# Review of a minibinder against a dienelactone hydrolase domain protein

The target was a dienelactone hydrolase domain-containing protein from Chloroflexota, and the sequence used may represent a single domain.

Target sequence: MLERVQAPVLEIWGEDDQVVSVEDMRRLRGVLESNRKTYEFALFPGMPHGWMNSTMPGRYRPKETEQAWSMILDFMERVHAGEFPDDRVIWRFQSNIALDYDFTKKVRLA

Starting 70-residue minibinder: MTRDAFIIITGLPEPVAFPVRRNGDEYTSIADNPSGIRLRIIRGPTARFEIVDEDGRVLSRSVRPLRRRS

Backbone model:
């Protein structure tokens, strides 16, 4: 359960995913914040369900998938560089694709 | 010295949460999740990435290793 996570969390998220809703994202964020867990959320505008899955040619978005992998690698490197110390909680919303996207206005994040 | 990270990816057939650990030149998922999906990142001058399902099918992979100089 995420309440027991003792590691920083990165979440990769597609805006137009019909399986994982904005409300599901808000719920997950609430759990992490209530339990004082460090997180970074990365929202990818316009991405449908299955967009990182290369076996779904109608859904797969190779350019955006490469961007997501770069973000994952960067996150892992920052974790191992000590940028997420145990005595601090960091909450960050990030998007490489739409830097001006205001996720909080659209999803009303707490 | 090893720090775990928790990566949640929703762009797969179902959302998957990966506890990931550095293991030498790799970052690898360190526990089976209920779906059996595994994640691996091979570090180096050209990084390579794989997500593989329980049947060995590649769900996501860099088609060509990323080449970036830090």
């Amino acid at each position: 359960m995420l309440e027991r996570v003792q590691a920083p969390v990165l979440e990769i998220w597609g805006e137009d995913d019909q399986v994982v809703s904005v409300e599901d994202m808000r719920r997950l964020r609430g759990v992490l914040e209530s339990n004082r867990k460090t997180y970074e959320f990365a929202l990818f505008p316009g991405m449908p369900h299955g967009w990182m899955n290369s076996t779904m040619p109608g859904r797969y978005r190779p350019k955006e998938t490469e961007q997501a992998w770069s973000m994952i690698l960067d996150f892992m490197e920052r974790v191992h560089a000590g940028e997420f110390p145990d005595d601090r909680v960091i909450w960050r919303f990030q998007s490489n694709i739409a830097l001006d996207y205001d996720f909080t206005k659209k999803v009303r994040l707490a | 010295m090893t720090r775990d990270a928790f990566i949640i990816i929703t762009g797969l057939p179902e959302p998957v949460a990966f506890p990931v650990r550095r293991n030498g030149d790799e970052y690898t998922s360190i526990a089976d999740n209920p779906s059996g999906i595994r994640l691996r990142i091979i570090r180096g001058p050209t990084a390579r990435f794989e997500i593989v399902d329980e049947d060995g099918r590649v769900l996501s992979r860099s088609v060509r290793p990323l080449r970036r100089r830090s």

The site comprised a target strand from V9 to G14, a loop from H49 to T55, and a helix presenting W69, L73, M76 and E77. A script made each step's edits on the template, meaning the best design so far. All structures and binding outcomes here were computed, not measured.

## 1. F6L and F49A

With F6L and F49A, predicted affinity rose. In the binder's first strand, L6 kept the backbone hydrogen bonds to target P8 and L10 and the packing on V9, but gave up L2 and V5. In the fifth strand, A49 still met target W69 but no longer L73. Both rings appeared dispensable, and this variant became the template.

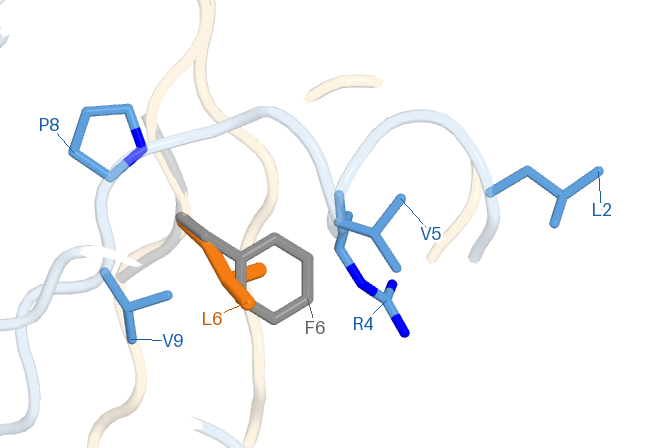
F6L, with the old side chain gray, the new one orange, and target residues including L2, V5, P8 and V9 blue. Dashes in these pictures mark polar contacts in a single prediction; only those that persist from model to model count as bonds in the text.

## 2. Y27W and I41M

Between the template and the Y27W, I41M variant, the template was the better predicted binder. Y27, in the binder's third strand, had hydrogen-bonded to target E77. Tryptophan lay against target M76 and V79 without that bond, so the missing hydroxyl may have mattered. In the fourth strand, I41 had packed on target W69 and L73, whereas methionine only grazed L73 and M76.

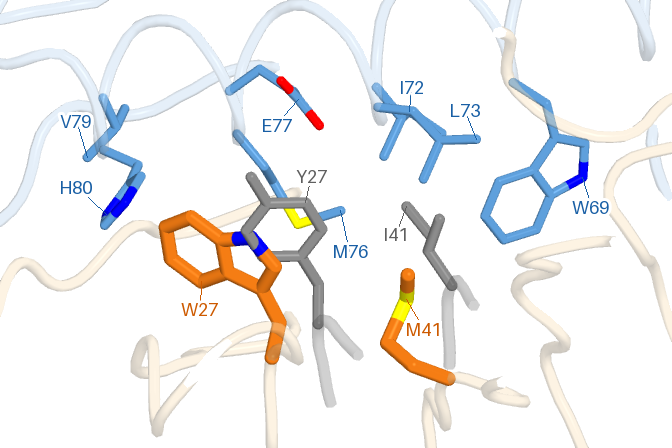
Y27W and I41M beside target W69, L73, M76, E77 and V79.

## 3. A5T, L39Y and A49E

Together, A5T, L39Y and A49E were predicted to reduce affinity sharply. Binder A5 had rested on target F75, M76 and V79, and binder L39 and A49 on target W69. The variant could not be placed reliably, leaving its contacts unknown. Added bulk and charge plausibly suited these hydrophobic surfaces poorly.

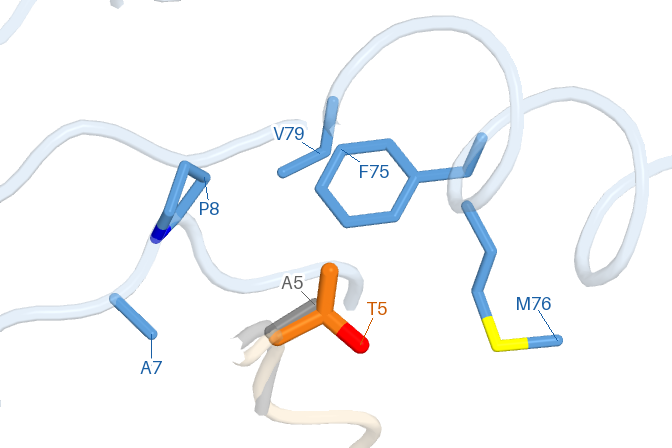
A5T with target A7, P8, F75, M76 and V79.

## 4. M1S, I7L and S62A

Calculations indicated that M1S, I7L and S62A favored complex formation. Binder position 1 made no lasting contact either way, and L7 kept isoleucine's target partners, L10, I72, F75 and M76. In the sixth strand, A62 packed against target W69, which serine had only brushed. A methyl group may have suited the indole better, though no variant isolated it. All three edits entered the template.

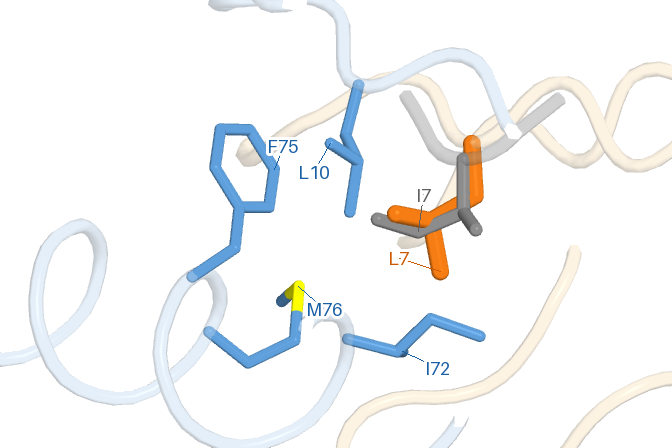
I7L among target L10, I72, F75 and M76.

## 5. I9V, T10V, L12I and R57F

The binding prediction for I9V, T10V, L12I and R57F was a large loss. At the end of the binder's first strand, V9 lost contact with target I12. Binder V10 reached target V20 and M25 but lacked threonine's hydroxyl bonds to the backbone of target I12 and G14. Binder I12 settled on target M52, while binder F57 let go of target T55. Binder G11 also lost its backbone bonds to target W51 and M52, suggesting a displaced loop.

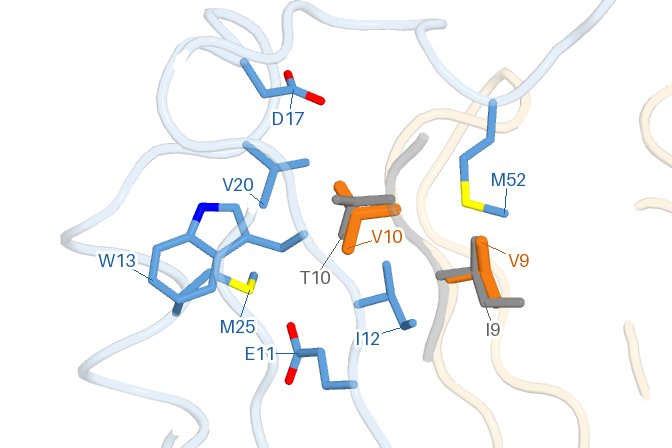
T10V and I9V near target I12, W13, V20, M25 and M52.

## 6. D4Y, P19L, I41V and D55R

The combination of D4Y, P19L, I41V and D55R helped predicted binding. In the binder's second strand, L19 gained a hydrophobic contact with target V5 that proline had lacked. Binder position 41 stayed on target L73, while loop positions 4 and 55 still made little or no contact. Binder R3 also engaged target H80 and G82. Either gain could have contributed, and all four edits were carried forward.

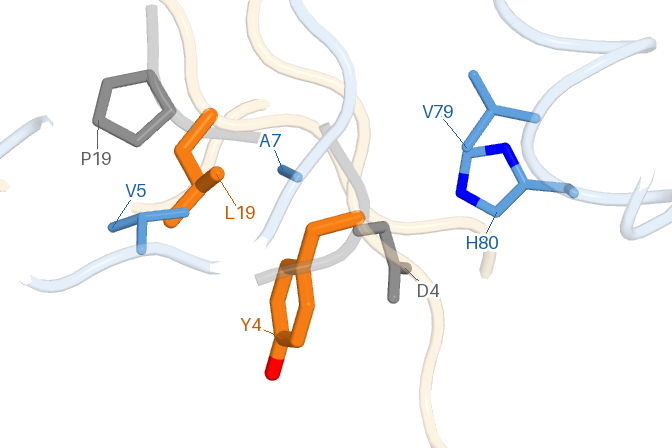
D4Y and P19L with target V5, A7, V79 and H80.

## 7. Y4F, L6Q and V58Y

With Y4F, L6Q and V58Y, modelled affinity stayed about where it was, and the template was kept. Binder F4 picked up target V5, and binder position 58 remained marginal. Like leucine, binder Q6 bonded to the backbone of target P8 and L10 and touched V9, suggesting that strand pairing mattered more here than a hydrophobic side chain.

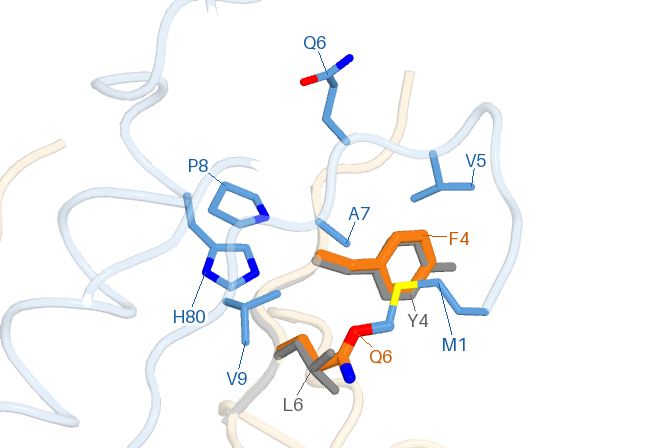
L6Q and Y4F alongside target V5, A7, P8, V9 and H80.

## 8. T10F, L12H, V58Q and R64Y

Against the variant with T10F, L12H, V58Q and R64Y, the template was by far the better predicted binder. Binder F10 spread over target E11, W13, V20 and M25 but lost the side-chain bond to I12. Binder H12 leaned on target M52, and Q58 on the binder had no stable partner. Binder Y64 packed on target W69 and L73, forfeiting arginine's salt bridge to E66 and hydrogen bond to S70. Extra packing apparently failed to compensate for lost polar contacts.

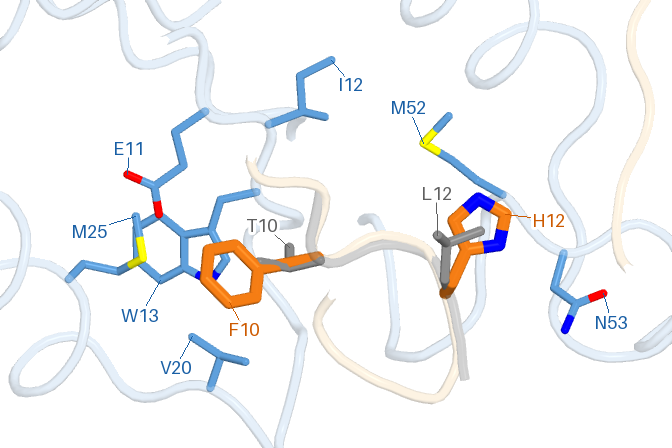
T10F and L12H near target E11, I12, W13, V20, M25 and M52.

## 9. I8F and T10R

I8F and T10R were roughly neutral for computed affinity and were not adopted. Binder F8 preserved the strand pairing and the packing on target V9, E11 and L28. Binder R10 exchanged the hydroxyl bond to target I12 for a salt bridge with target E11. Threonine was therefore replaceable, perhaps because another polar interaction took over.

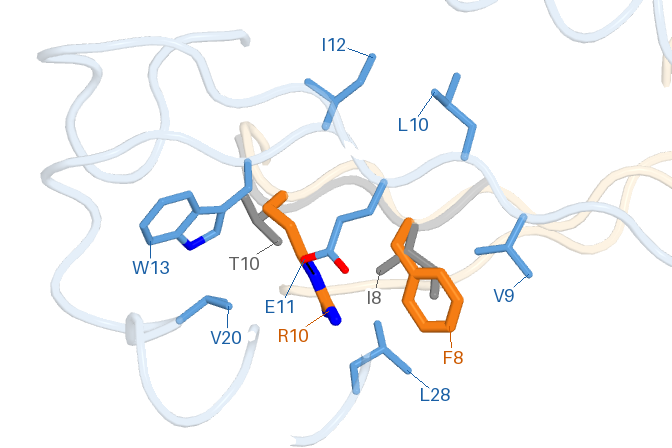
T10R and I8F with target V9, E11, I12, W13, V20 and L28.

## 10. L6M and R61Y

Calculations found L6M and R61Y about neutral toward complex formation, so the template stood. Binder M6 reproduced leucine's contacts with target P8, V9 and L10, again suggesting a tolerant position. Binder Y61 traded arginine's glancing contact with target W69 for packing on target S54.

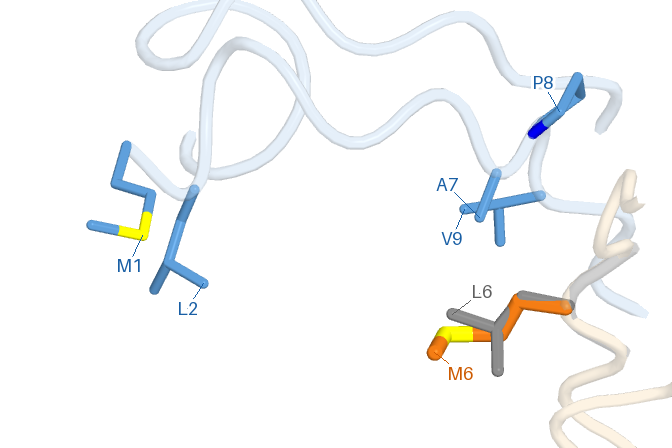
L6M beside target L2, A7, P8 and V9.

## 11. R43Y and E50I

The predicted binding call for R43Y and E50I was a loss. Binder loop residue R43 had formed a salt bridge with target E77. Tyrosine still touched and hydrogen-bonded to that glutamate but offered no opposite charge, a plausible cost. Binder position 50 also lost its faint contact with target W69.

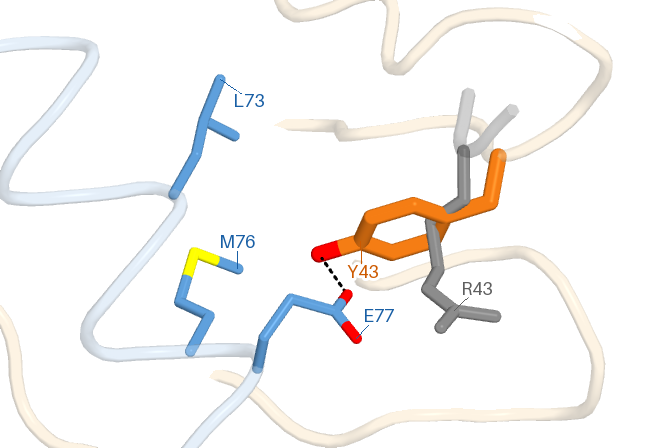
R43Y with target L73, M76 and E77.

## 12. A5S, R43E, R61Q and S70I

The set A5S, R43E, R61Q and S70I hurt predicted binding. Binder S5 only skimmed target F75 and V79, where alanine had packed. Binder E43 lost the bridge to target E77, possibly through charge repulsion, and binder Y27 lost its hydrogen bonds to the same helix. Binder positions 61 and 70 had little or no contact before or after.

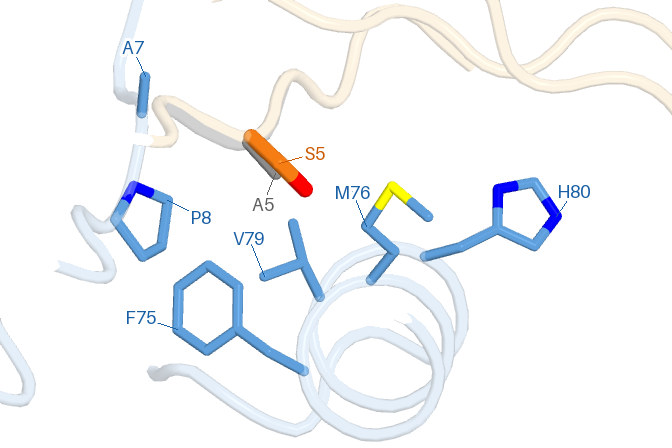
A5S near target P8, F75, M76 and V79.

## 13. A5L, L39Y and E50I

With A5L, L39Y and E50I, expected affinity fell steeply. Binder L5 kept target V79 but exchanged F75 for M76. Binder Y39 added target I72 to its W69 contact, while binder I50 drew away from W69. Binder R3 lost target H80 and G82. The larger side chains may have shifted the binder's sheet against the helix.

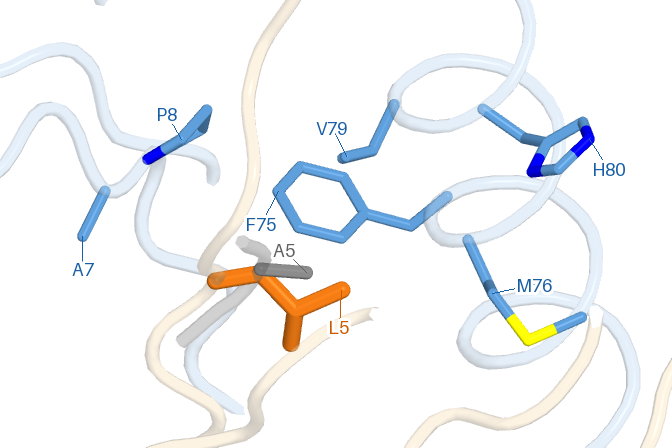
A5L beside target F75, M76, V79 and H80.

## 14. Y4D, N23D, E50V and S60T

Of the template and the Y4D, N23D, E50V, S60T variant, neither was clearly the better predicted binder, and the template remained. Binder T60 retained serine's hydrogen bonds to target W69 and the M52 backbone, consistent with keeping a hydroxyl, and added packing on W69. The other edited positions stayed at or beyond the interface's edge. Binder R3 again lost target H80 and G82, so those contacts seemed dispensable.

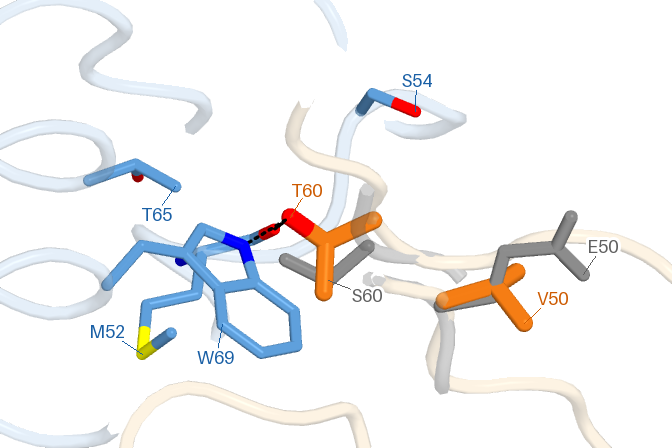
S60T and E50V with target M52, S54, T65 and W69.

## 15. P15I and R61P

P15I with R61P greatly reduced modelled affinity. Binder I15 touched target V20 as proline had, and binder P61 packed on target S54 where arginine had grazed W69. These contacts did not explain so large a loss. Removing a loop proline or inserting one into a strand could have disturbed the binder's backbone.

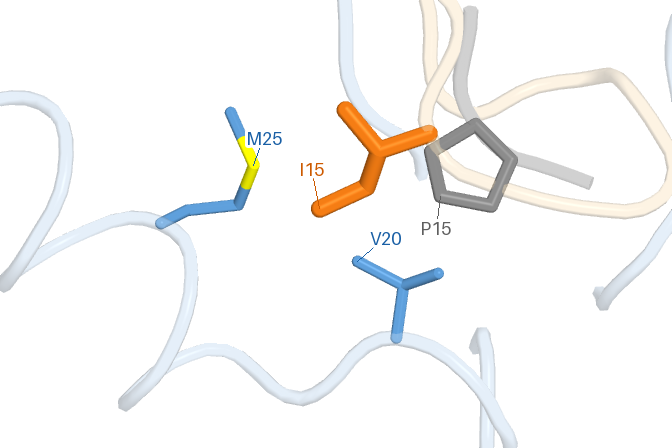
P15I beside target V20 and M25.

## 16. L6F, Y27L and L59V

Calculations indicated that L6F, Y27L and L59V disfavored complex formation. Binder F6 regained target L2 and V5, and binder V59 kept leucine's contacts with target N53 and S54. Binder L27 still packed on target M76 and H80 but could not supply tyrosine's hydrogen bonds to M76 and E77. That echoed step 2, although restoring F6 might also have contributed.

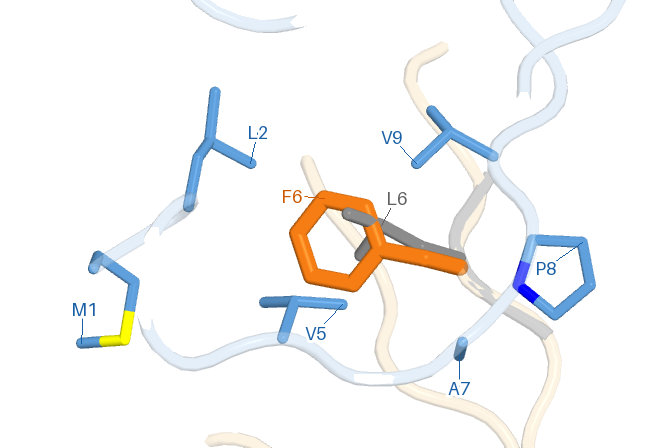
L6F with target L2, V5, P8 and V9.

## 17. L7I, E54A, A62V and V63T

The binding prediction for L7I, E54A, A62V and V63T was essentially no change, and none was kept. Binder I7 held target L10, I72 and F75 but not M76, while binder V62 met target W69 as alanine had. Binder positions 54 and 63 stayed off the interface. Similar aliphatic side chains appeared interchangeable at 7 and 62.

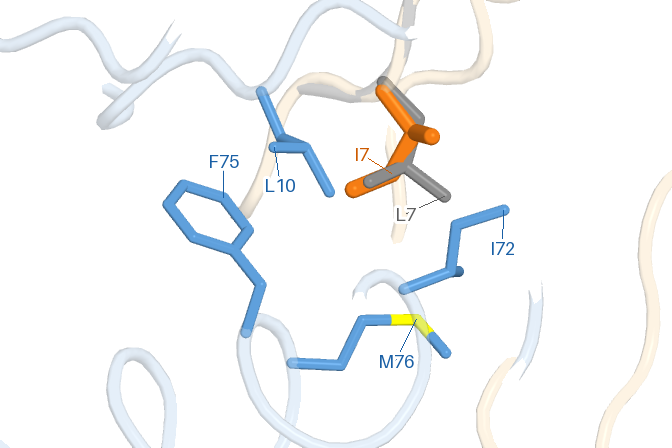
L7I among target L10, I72, F75 and M76.

## 18. Y4F and R21N

Y4F and R21N were about neutral for predicted binding, leaving the template unchanged. Either ring at binder position 4 only brushed target A7, P8, V79 and H80, and binder position 21 stayed at the fringe of target H80. Neither position seemed to contribute much.

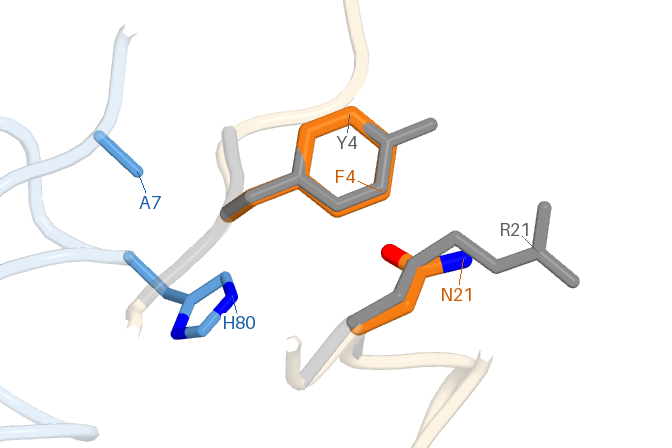
Y4F and R21N near target A7 and H80.

## The best design and what the target favored

The best design was the template from step 6, carrying M1S, D4Y, F6L, I7L, P19L, I41V, F49A, D55R and S62A. It was predicted to bind far better than the starting design, and its interface was modelled with confidence.

Final sequence: STRYALLIITGLPEPVAFLVRRNGDEYTSIADNPSGIRLRVIRGPTARAEIVDERGRVLSRAVRPLRRRS

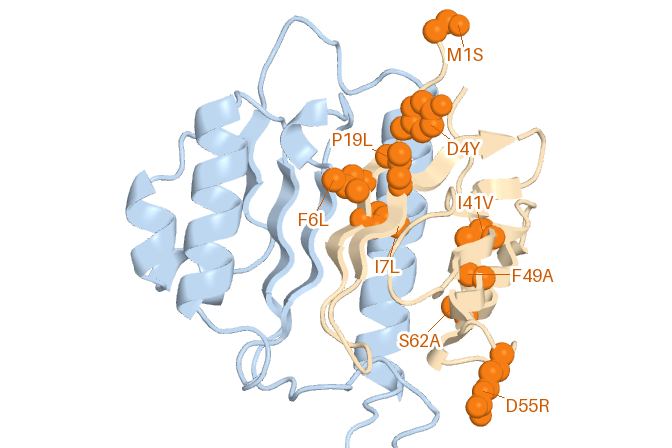
The final complex, with the target pale blue, the binder pale orange, and side chains that differ from the start as orange spheres.

Because edits always came in groups, preferences at single positions remained inferences. The predictions favored a binder strand paired through positions 6, 8 and 10 with the backbone of target P8, L10 and I12, with hydrophobic side chains at binder positions 7 to 9. Position 6 accepted leucine, methionine or glutamine, whereas every variant that replaced binder A5 fared worse. Threonine or arginine suited binder position 10, beside the backbone bonds from G11 to target W51 and M52. Hydrophobic replacements at 10 combined with edits to binder L12 accompanied large losses.

Along the target helix, the predictions favored aliphatic side chains at binder positions 39, 41, 49, 51 and 62, covering target W69 and L73. Polar binder residues bordered this patch: Y27 and R43 for target E77, serine or threonine at 60 for target M52 and W69, and R64 for target E66 and S70. The predictions argued against tyrosine at binder position 39, removing the hydroxyl at 27 or the positive charge at 43, and combining the loss of P15 with a proline at 61.